# Shaping a nanobody against the SH2 domain of SH2D4A

The target is the SH2 domain of human SH2 domain-containing protein 4A. The binding site spans several strands, their neighboring loops and part of a helix.

Target sequence: WFHGILTLKKANELLLSTGMPGSFLIRVSERIKGYALSYLSEDGCKHFLIDASADAYSFLGVDQLQHATLADLVEYHKEEPITSLGKELLLYPC

Starting nanobody: EVQLVESGGGVVQPGRSLRLSCAASGFTISSNLMHWVRQAPGKGLEWIGNIDSDGTTEYNPSLKSLVTISRDDSTNTLYLQMNSLRAEDTAIYYCARSPDGFVLRVDDDDANYWGKGTLVTVSS

The predicted pose of the binder on its target:
């Protein structure tokens, strides 16, 4: 699921090619110089910024849970939604 | 056309206060969830806080005592008040609006959600 440097456009293409809501990947964004999680929902692609500023990983914004590695973040969200309203679960690594 | 333009950055001495502005055009800030985010040199993005359409604010717990977010609906401008500034507060400060709730999205081709930033340097 880790893709290194990847544009948002390419991430959309990869996710849409799966055709499976719950498909995801992690990429490095060149513009922000940080990580993003790209996700296919039933309503289209979503891209979430990852906060890595405290030697730990969490979603940027109101995310109180920090993880030691990106792999830990991914594993946690296989069963716990990223947002309560969106109910995003990381089901299918792309 | 939607734009976010941050201003008010510059060089400031430790212990001082600074207020940043974010002038919004092409949309109404009171109808959006608005965020402040910063990026220190060589570091990742750090969320500072947000203000919702009702005026309710939420802050990064590590910064909560140092910052205040407000807005002026009559001028469509978002503000970040920072107090007791320290060298580690040196960063580019961005305002952003959130289309998907409380977490921020990046879109390399969508400047409509993210300003270009204003640099704050805290140095004696």
């Amino acid at each position: 699921w880790f893709h290194g440097i990847l544009t948002l456009k390419k991430a959309n293409e990869l996710l849409l090619s799966t055709g499976m809501p719950g498909s995801f990947l992690i990429r490095v964004s060149e513009r922000i110089k940080g990580y993003a999680l790209s996700y296919l929902s039933e309503d289209g692609c979503k891209h979430f910024l990852i906060d890595a500023s405290a030697d730990a990983y969490s979603f940027l914004g109101v995310d109180q849970l920090q993880h030691a590695t990106l792999a830990d973040l991914v594993e946690y969200h296989k069963e716990e939604p990223i947002t309560s309203l969106g109910k995003e679960l990381l089901l299918y690594p792309c | 056309e939607v734009q976010l333009v941050e201003s008010g950055g510059g060089v400031v001495q430790p212990g001082r206060s600074l207020r940043l502005s974010c002038a919004a055009s092409g949309f109404t800030i009171s109808s959006n969830l608005m965020h402040w985010v910063r990026q220190a040199p060589g570091k990742g993005l750090e969320w500072i806080g947000n203000i919702d359409s009702d005026g309710t604010t939420e802050y990064n717990p590590s910064l909560k005592s140092l910052v205040t977010i407000s807005r002026d609906d009559s001028t469509n401008t978002l503000y970040l008040q920072m107090n007791s500034l320290r060298a580690e507060d040196t960063a580019i400060y961005y305002c952003a609006r959130s289309p998907d709730g409380f977490v921020l999205r990046v879109d390399d081709d969508d400047a409509n959600y993210w300003g270009k930033g204003t640099l704050v340097t805290v140095s004696s």

Numbering runs sequentially along each chain, without an antibody scheme. All structures here are computed rather than measured, so every effect on binding is a prediction. Each round is compared with the baseline, the best design so far, and replacements are always in the binder.

## Round 1: Glu58 to Phe, Val103 to Thr, Arg105 to Pro, Asp107 to His

Q: What do these CDR2 and CDR3 replacements do together?

A: Computed binding goes down, and the baseline stays. The original residues touch target Val62, Phe48, Phe59, His47 and Leu8, but the variant cannot be placed reliably. Proline may distort CDR3, though no single replacement can be blamed.

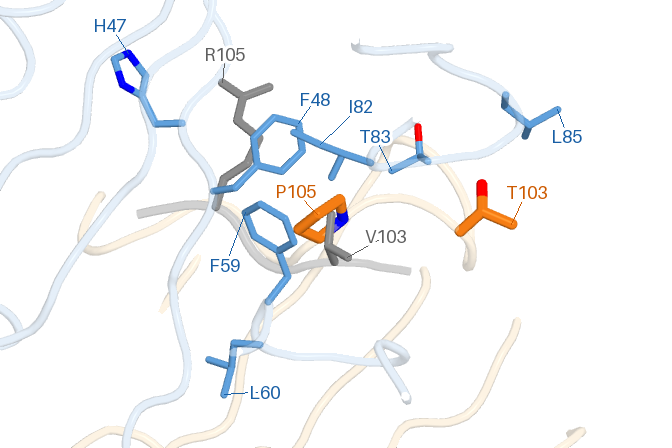
Val103 to Thr and Arg105 to Pro are overlaid on the baseline pose near target His47, Phe48 and Phe59, with old side chains gray, new ones orange and target residues blue. Only one of the repeated predictions is pictured each time, with dashes for its possible hydrogen bonds; the text goes by what most predictions agree on, which may be fewer bonds.

## Round 2: Val103 to Tyr

Q: How does an aromatic ring fare at this CDR3 position?

A: Computed binding holds steady, so valine stays. Valine rests against target Phe48 and Phe59. Tyrosine trades Phe48 for target Ile82 and Thr83 and hydrogen-bonds to the Ile82 backbone, apparently an even exchange.

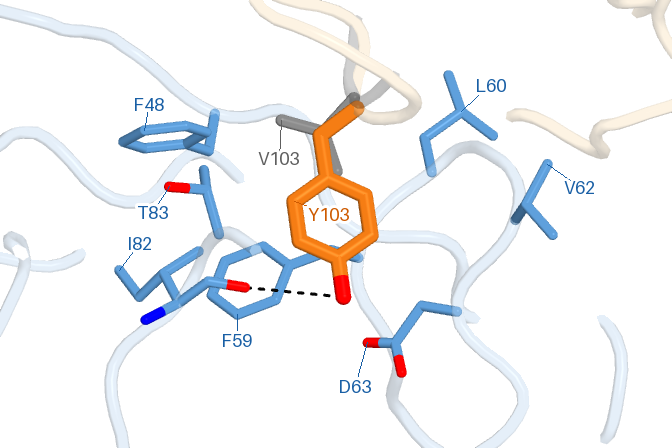
Val103 to Tyr is shown among target Phe48, Phe59, Ile82 and Thr83.

## Round 3: Glu58 to Asp

Q: What follows from shortening this CDR2 acid?

A: The variant is about as likely to bind, by the model, and is not kept. Glutamate lies against target Val62 while aspartate only grazes it, suggesting that this contact contributes little.

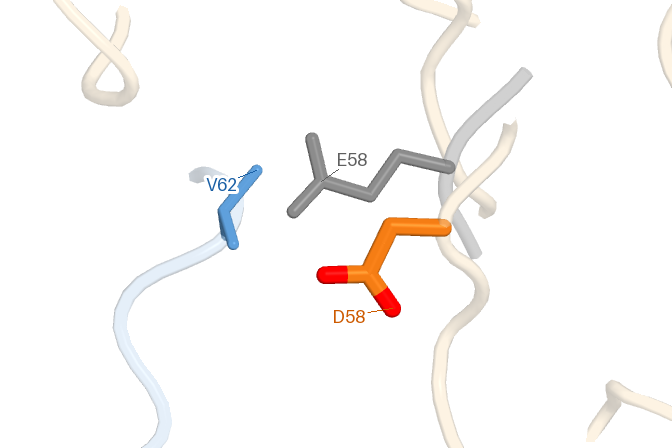
Glu58 to Asp appears beside target Val62.

## Round 4: Val106 to Glu

Q: What happens when this CDR3 valine becomes an acid?

A: Computed binding goes up, making this the baseline. Valine touches only target Leu49. Glutamate keeps that contact, reaches target Leu8 and Ile32, forms salt bridges with Arg27 and Arg31, hydrogen-bonds to Ser29 and pairs backbones with His47. Its carboxylate probably suits this basic pocket well enough to outweigh a lost backbone bond between binder Phe102 and target Val62.

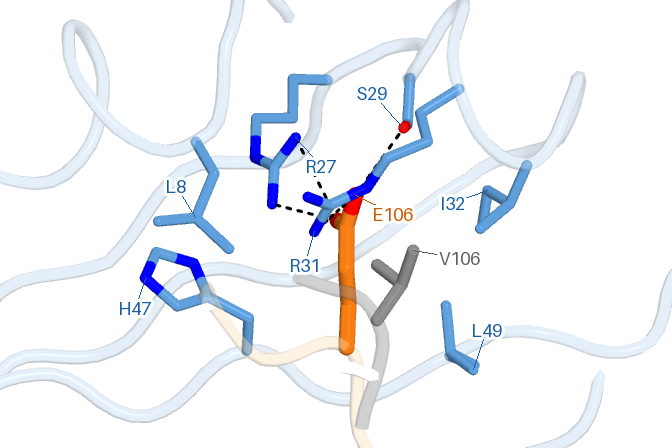
Val106 to Glu is drawn with target Arg27, Ser29, Arg31 and His47.

## Round 5: Glu58 to Lys

Q: Does reversing this charge matter?

A: Computed binding is essentially unchanged, and glutamate remains. Neither side chain holds a lasting contact with the target here.

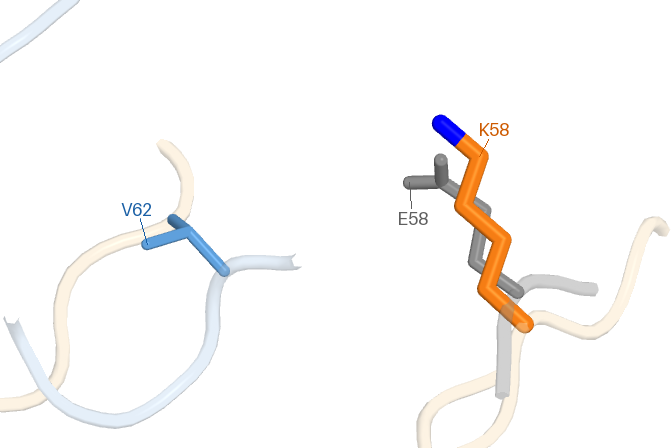
Glu58 to Lys is shown near target Val62.

## Round 6: Asp100 to Thr

Q: What is the effect of removing an acid early in CDR3?

A: By the model, binding is about equally likely, so the baseline stands. Neither residue engages the target steadily.

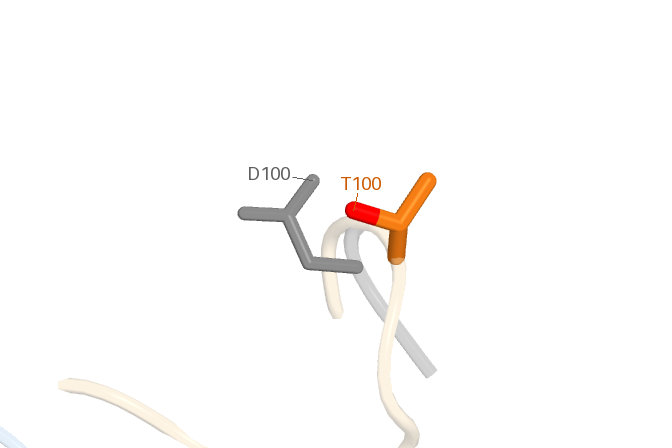
Asp100 to Thr appears with no target residue close enough to draw.

## Round 7: Phe102 to Gly

Q: How does CDR3 respond to losing this ring?

A: The design is more likely to bind, by the model, and glycine carries forward. Phenylalanine leans on target Val62, whereas glycine merely brushes Leu60, Gly61 and Val62. These contacts do not explain the gain; perhaps glycine lets the loop settle with less strain.

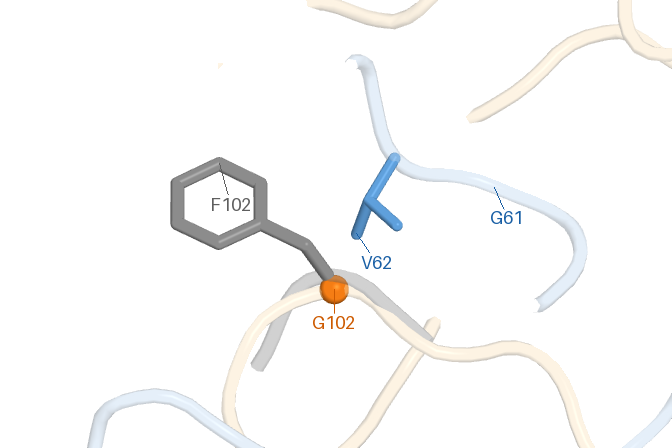
Phe102 to Gly is drawn beside target Gly61 and Val62.

## Round 8: Leu104 to Glu

Q: What does an acid do in place of this CDR3 leucine?

A: Computed binding goes down sharply, so leucine stays. Leucine sits against target Leu60 and Gly61 and makes backbone hydrogen bonds with Leu49 and Leu60. The variant has no dependable pose, plausibly because burying a charge on this nonpolar patch is costly.

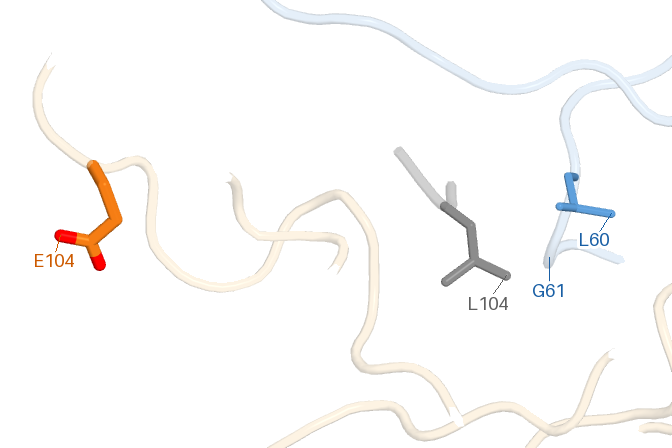
Leu104 to Glu is overlaid on the baseline pose by target Leu60 and Gly61.

## Round 9: Leu104 to Met

Q: How does a flexible, nonpolar side chain compare?

A: This variant is less likely to bind, by the model, and is dropped. Methionine keeps the same backbone bonds and packing partners, leaving the decline unexplained. Leucine's branched shape may simply fit better.

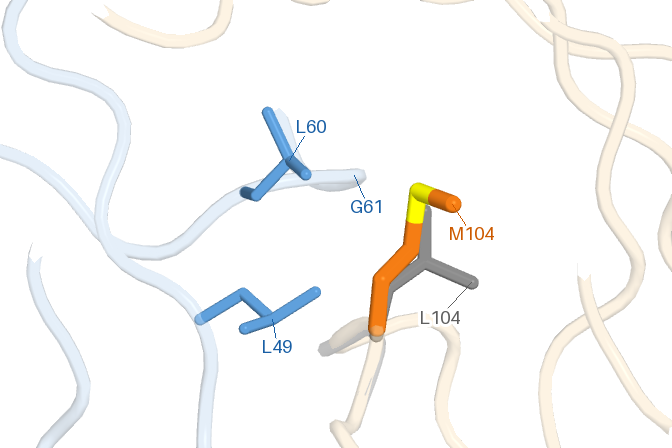
Leu104 to Met appears with target Leu49, Leu60 and Gly61.

## Round 10: Arg105 to Asp

Q: What comes of reversing this CDR3 charge?

A: Computed binding goes down, and arginine is retained. Arginine lies along target Lys46, His47 and Phe48 despite sharing the lysine's charge. Aspartate scarcely reaches that strand, and binder Asp110 loses its salt bridge with target Arg31. The lost contacts seem to outweigh any relief from repulsion.

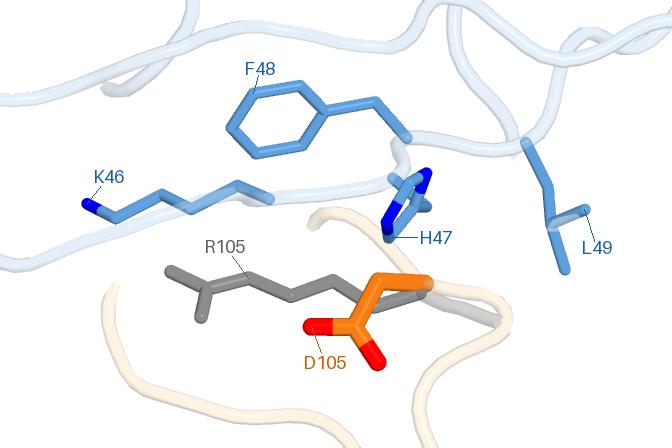
Arg105 to Asp is shown along target Lys46, His47, Phe48 and Leu49.

## Round 11: Glu106 to Ser

Q: How does a small, neutral side chain do here?

A: Binding becomes less likely, by the model, so glutamate stays. Serine preserves the backbone bond to target His47 but gives up the Arg27 salt bridge and Ser29 hydrogen bond. Binder Gln39 and Asp110 also lose polar contacts. The pocket appears to reward both reach and negative charge.

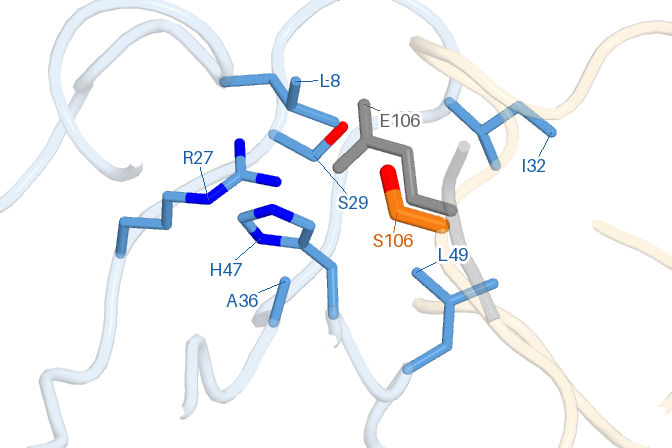
Glu106 to Ser is drawn with target Arg27, Ser29, His47 and Leu49.

## Round 12: Ala111 to Glu

Q: What does adding an acid late in CDR3 do?

A: Computed binding goes up, and Glu111 joins the baseline. Neither residue touches the target consistently, so the effect may be indirect. Binder Glu106 gains a backbone hydrogen bond to target Arg31 while binder Asp110 loses its salt bridge there, a trade that does not clearly explain the result.

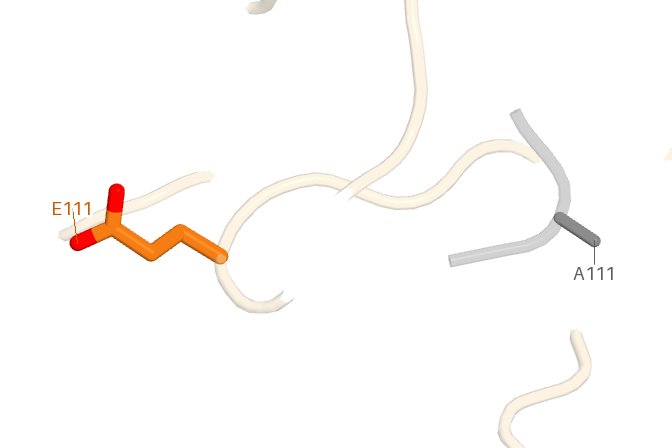
Ala111 to Glu is shown with the old binder laid onto the new pose and no target residue nearby.

## Round 13: Glu58 to Lys

Q: How does this reversal fare on the current baseline?

A: Computed binding stays level, and the replacement is set aside. Once again, neither residue has a steady partner on the target.

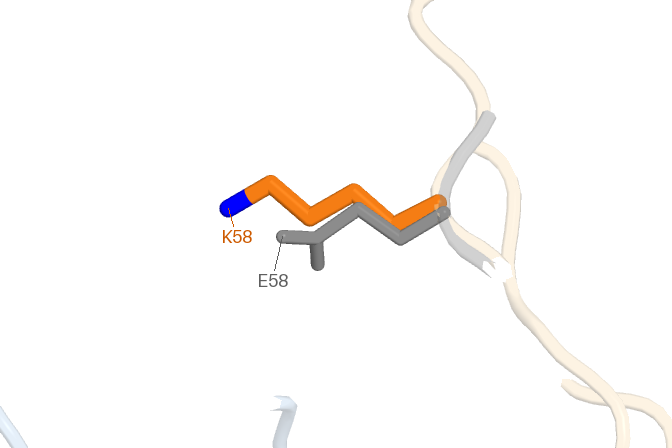
Glu58 to Lys appears with no target residue within drawing range.

## Round 14: Leu104 to Phe

Q: What happens with a ring at this position?

A: Computed binding goes down, leaving leucine in place. Phenylalanine keeps both backbone bonds and touches target Gly61 as well as Leu60. However, binder Trp47, Val103 and Trp114 lose contact with target Gly61, Val62 and Leu49, respectively, so the added bulk may displace its neighbors.

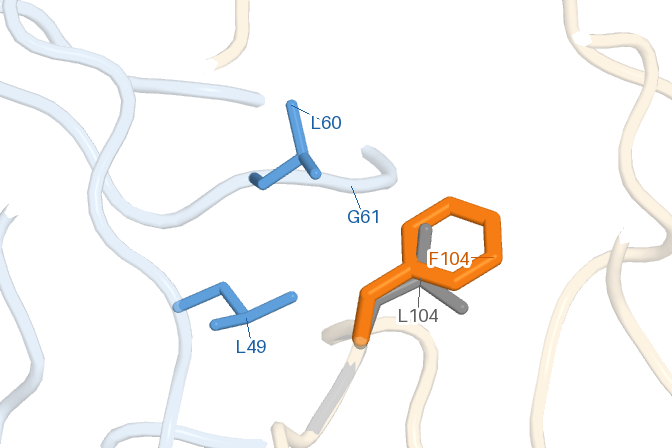
Leu104 to Phe is drawn against target Leu49, Leu60 and Gly61.

## Round 15: Val103 to Phe, Leu104 to Tyr, Arg105 to Leu, Glu106 to Gln

Q: What results from rewriting this stretch of CDR3?

A: The design is far less likely to bind, by the model, and is discarded. The pose shifts: binder Leu105 takes over the backbone bonds to target Leu49 and Leu60, while binder Tyr104 moves onto target Phe48 and Phe59. Binder Gln106 lacks glutamate's salt bridges, and binder Asp107 now meets target Arg27 and Ser29. The loop seems to slip by one residue, though the cause cannot be assigned to one replacement.

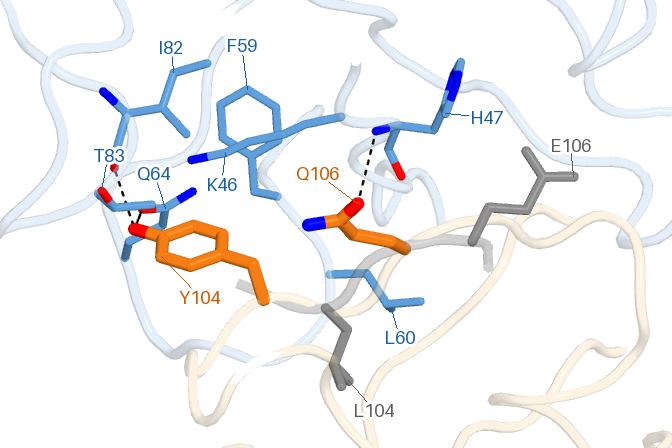
Glu106 to Gln and Leu104 to Tyr appear with target His47, Phe59, Gln64 and Ile82.

## Round 16: Asp52 to Trp

Q: What does a large aromatic residue do in CDR2?

A: Computed binding hardly moves, so aspartate stays. Tryptophan reaches target Val62, where aspartate has no steady contact, but binder Val103 loses its own contact with that residue. These and other nearby changes may cancel out.

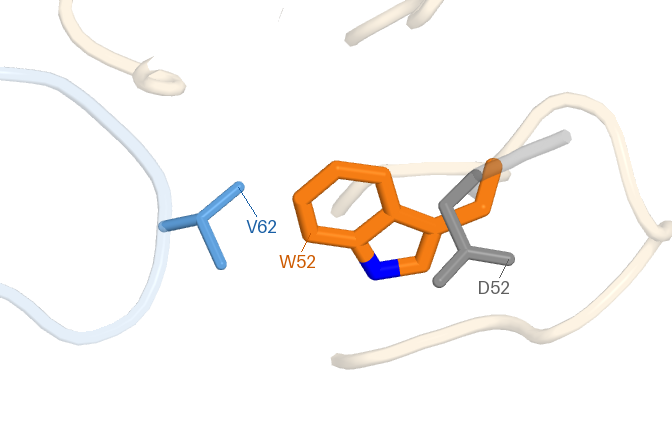
Asp52 to Trp is shown beside target Val62.

## Round 17: Asn50 to Met, Glu58 to Lys, Asp107 to Tyr, Asp108 to Glu

Q: How do these CDR2 and CDR3 replacements fare together?

A: Computed binding goes up, and all four are kept. Binder Asn50 only skims target Gly61, whereas methionine rests on target Val62. Binder Lys58 now touches that valine and forms a salt bridge with target Asp63. Binder Tyr107 loosens the contact with target Leu8, while binder Glu108 newly reaches target Lys9. None earns individual credit, and Lys58 alone is neutral in earlier rounds.

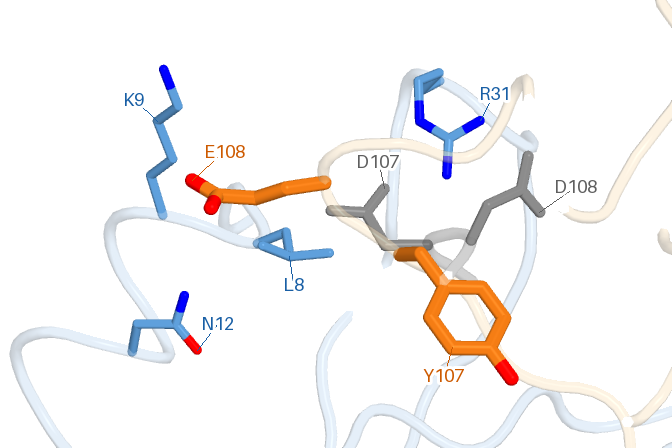
Asp107 to Tyr and Asp108 to Glu are drawn near target Leu8, Lys9, Asn12 and Arg31.

## The resulting design

The best design overall comes from round 17 and is far more likely to bind than the start, by the model. It carries Met50, Lys58, Gly102, Glu106, Tyr107, Glu108 and Glu111.

Final sequence: EVQLVESGGGVVQPGRSLRLSCAASGFTISSNLMHWVRQAPGKGLEWIGMIDSDGTTKYNPSLKSLVTISRDDSTNTLYLQMNSLRAEDTAIYYCARSPDGGVLREYEDDENYWGKGTLVTVSS

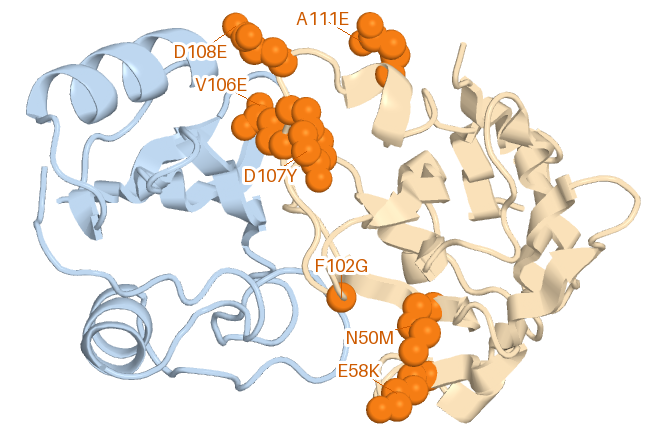
The whole complex shows the target in pale blue and the binder in pale orange, with side chains that differ from the start as orange spheres.

## What this target wants

The predictions favor a CDR3 that pairs its backbone with target His47, Leu49 and Leu60, with binder positions 104 to 106 carrying the interface. They favor leucine at 104 against target Leu60, a long arginine at 105 along target Lys46 to Phe48, and glutamate at 106 among target Arg27, Ser29 and Arg31. Framework residues Val37, Leu45, Trp47 and Trp114, never varied here, add nonpolar packing around target Leu60.

Elsewhere in the binder, the predictions prefer glycine at 102 and glutamate at 111, for uncertain reasons, and tolerate the single replacements tried at 52, 58, 100 and 103. They argue against an acid, a ring or even methionine at 104, a short acid at 105, a small neutral residue at 106, and wholesale changes that shift the loop along the target.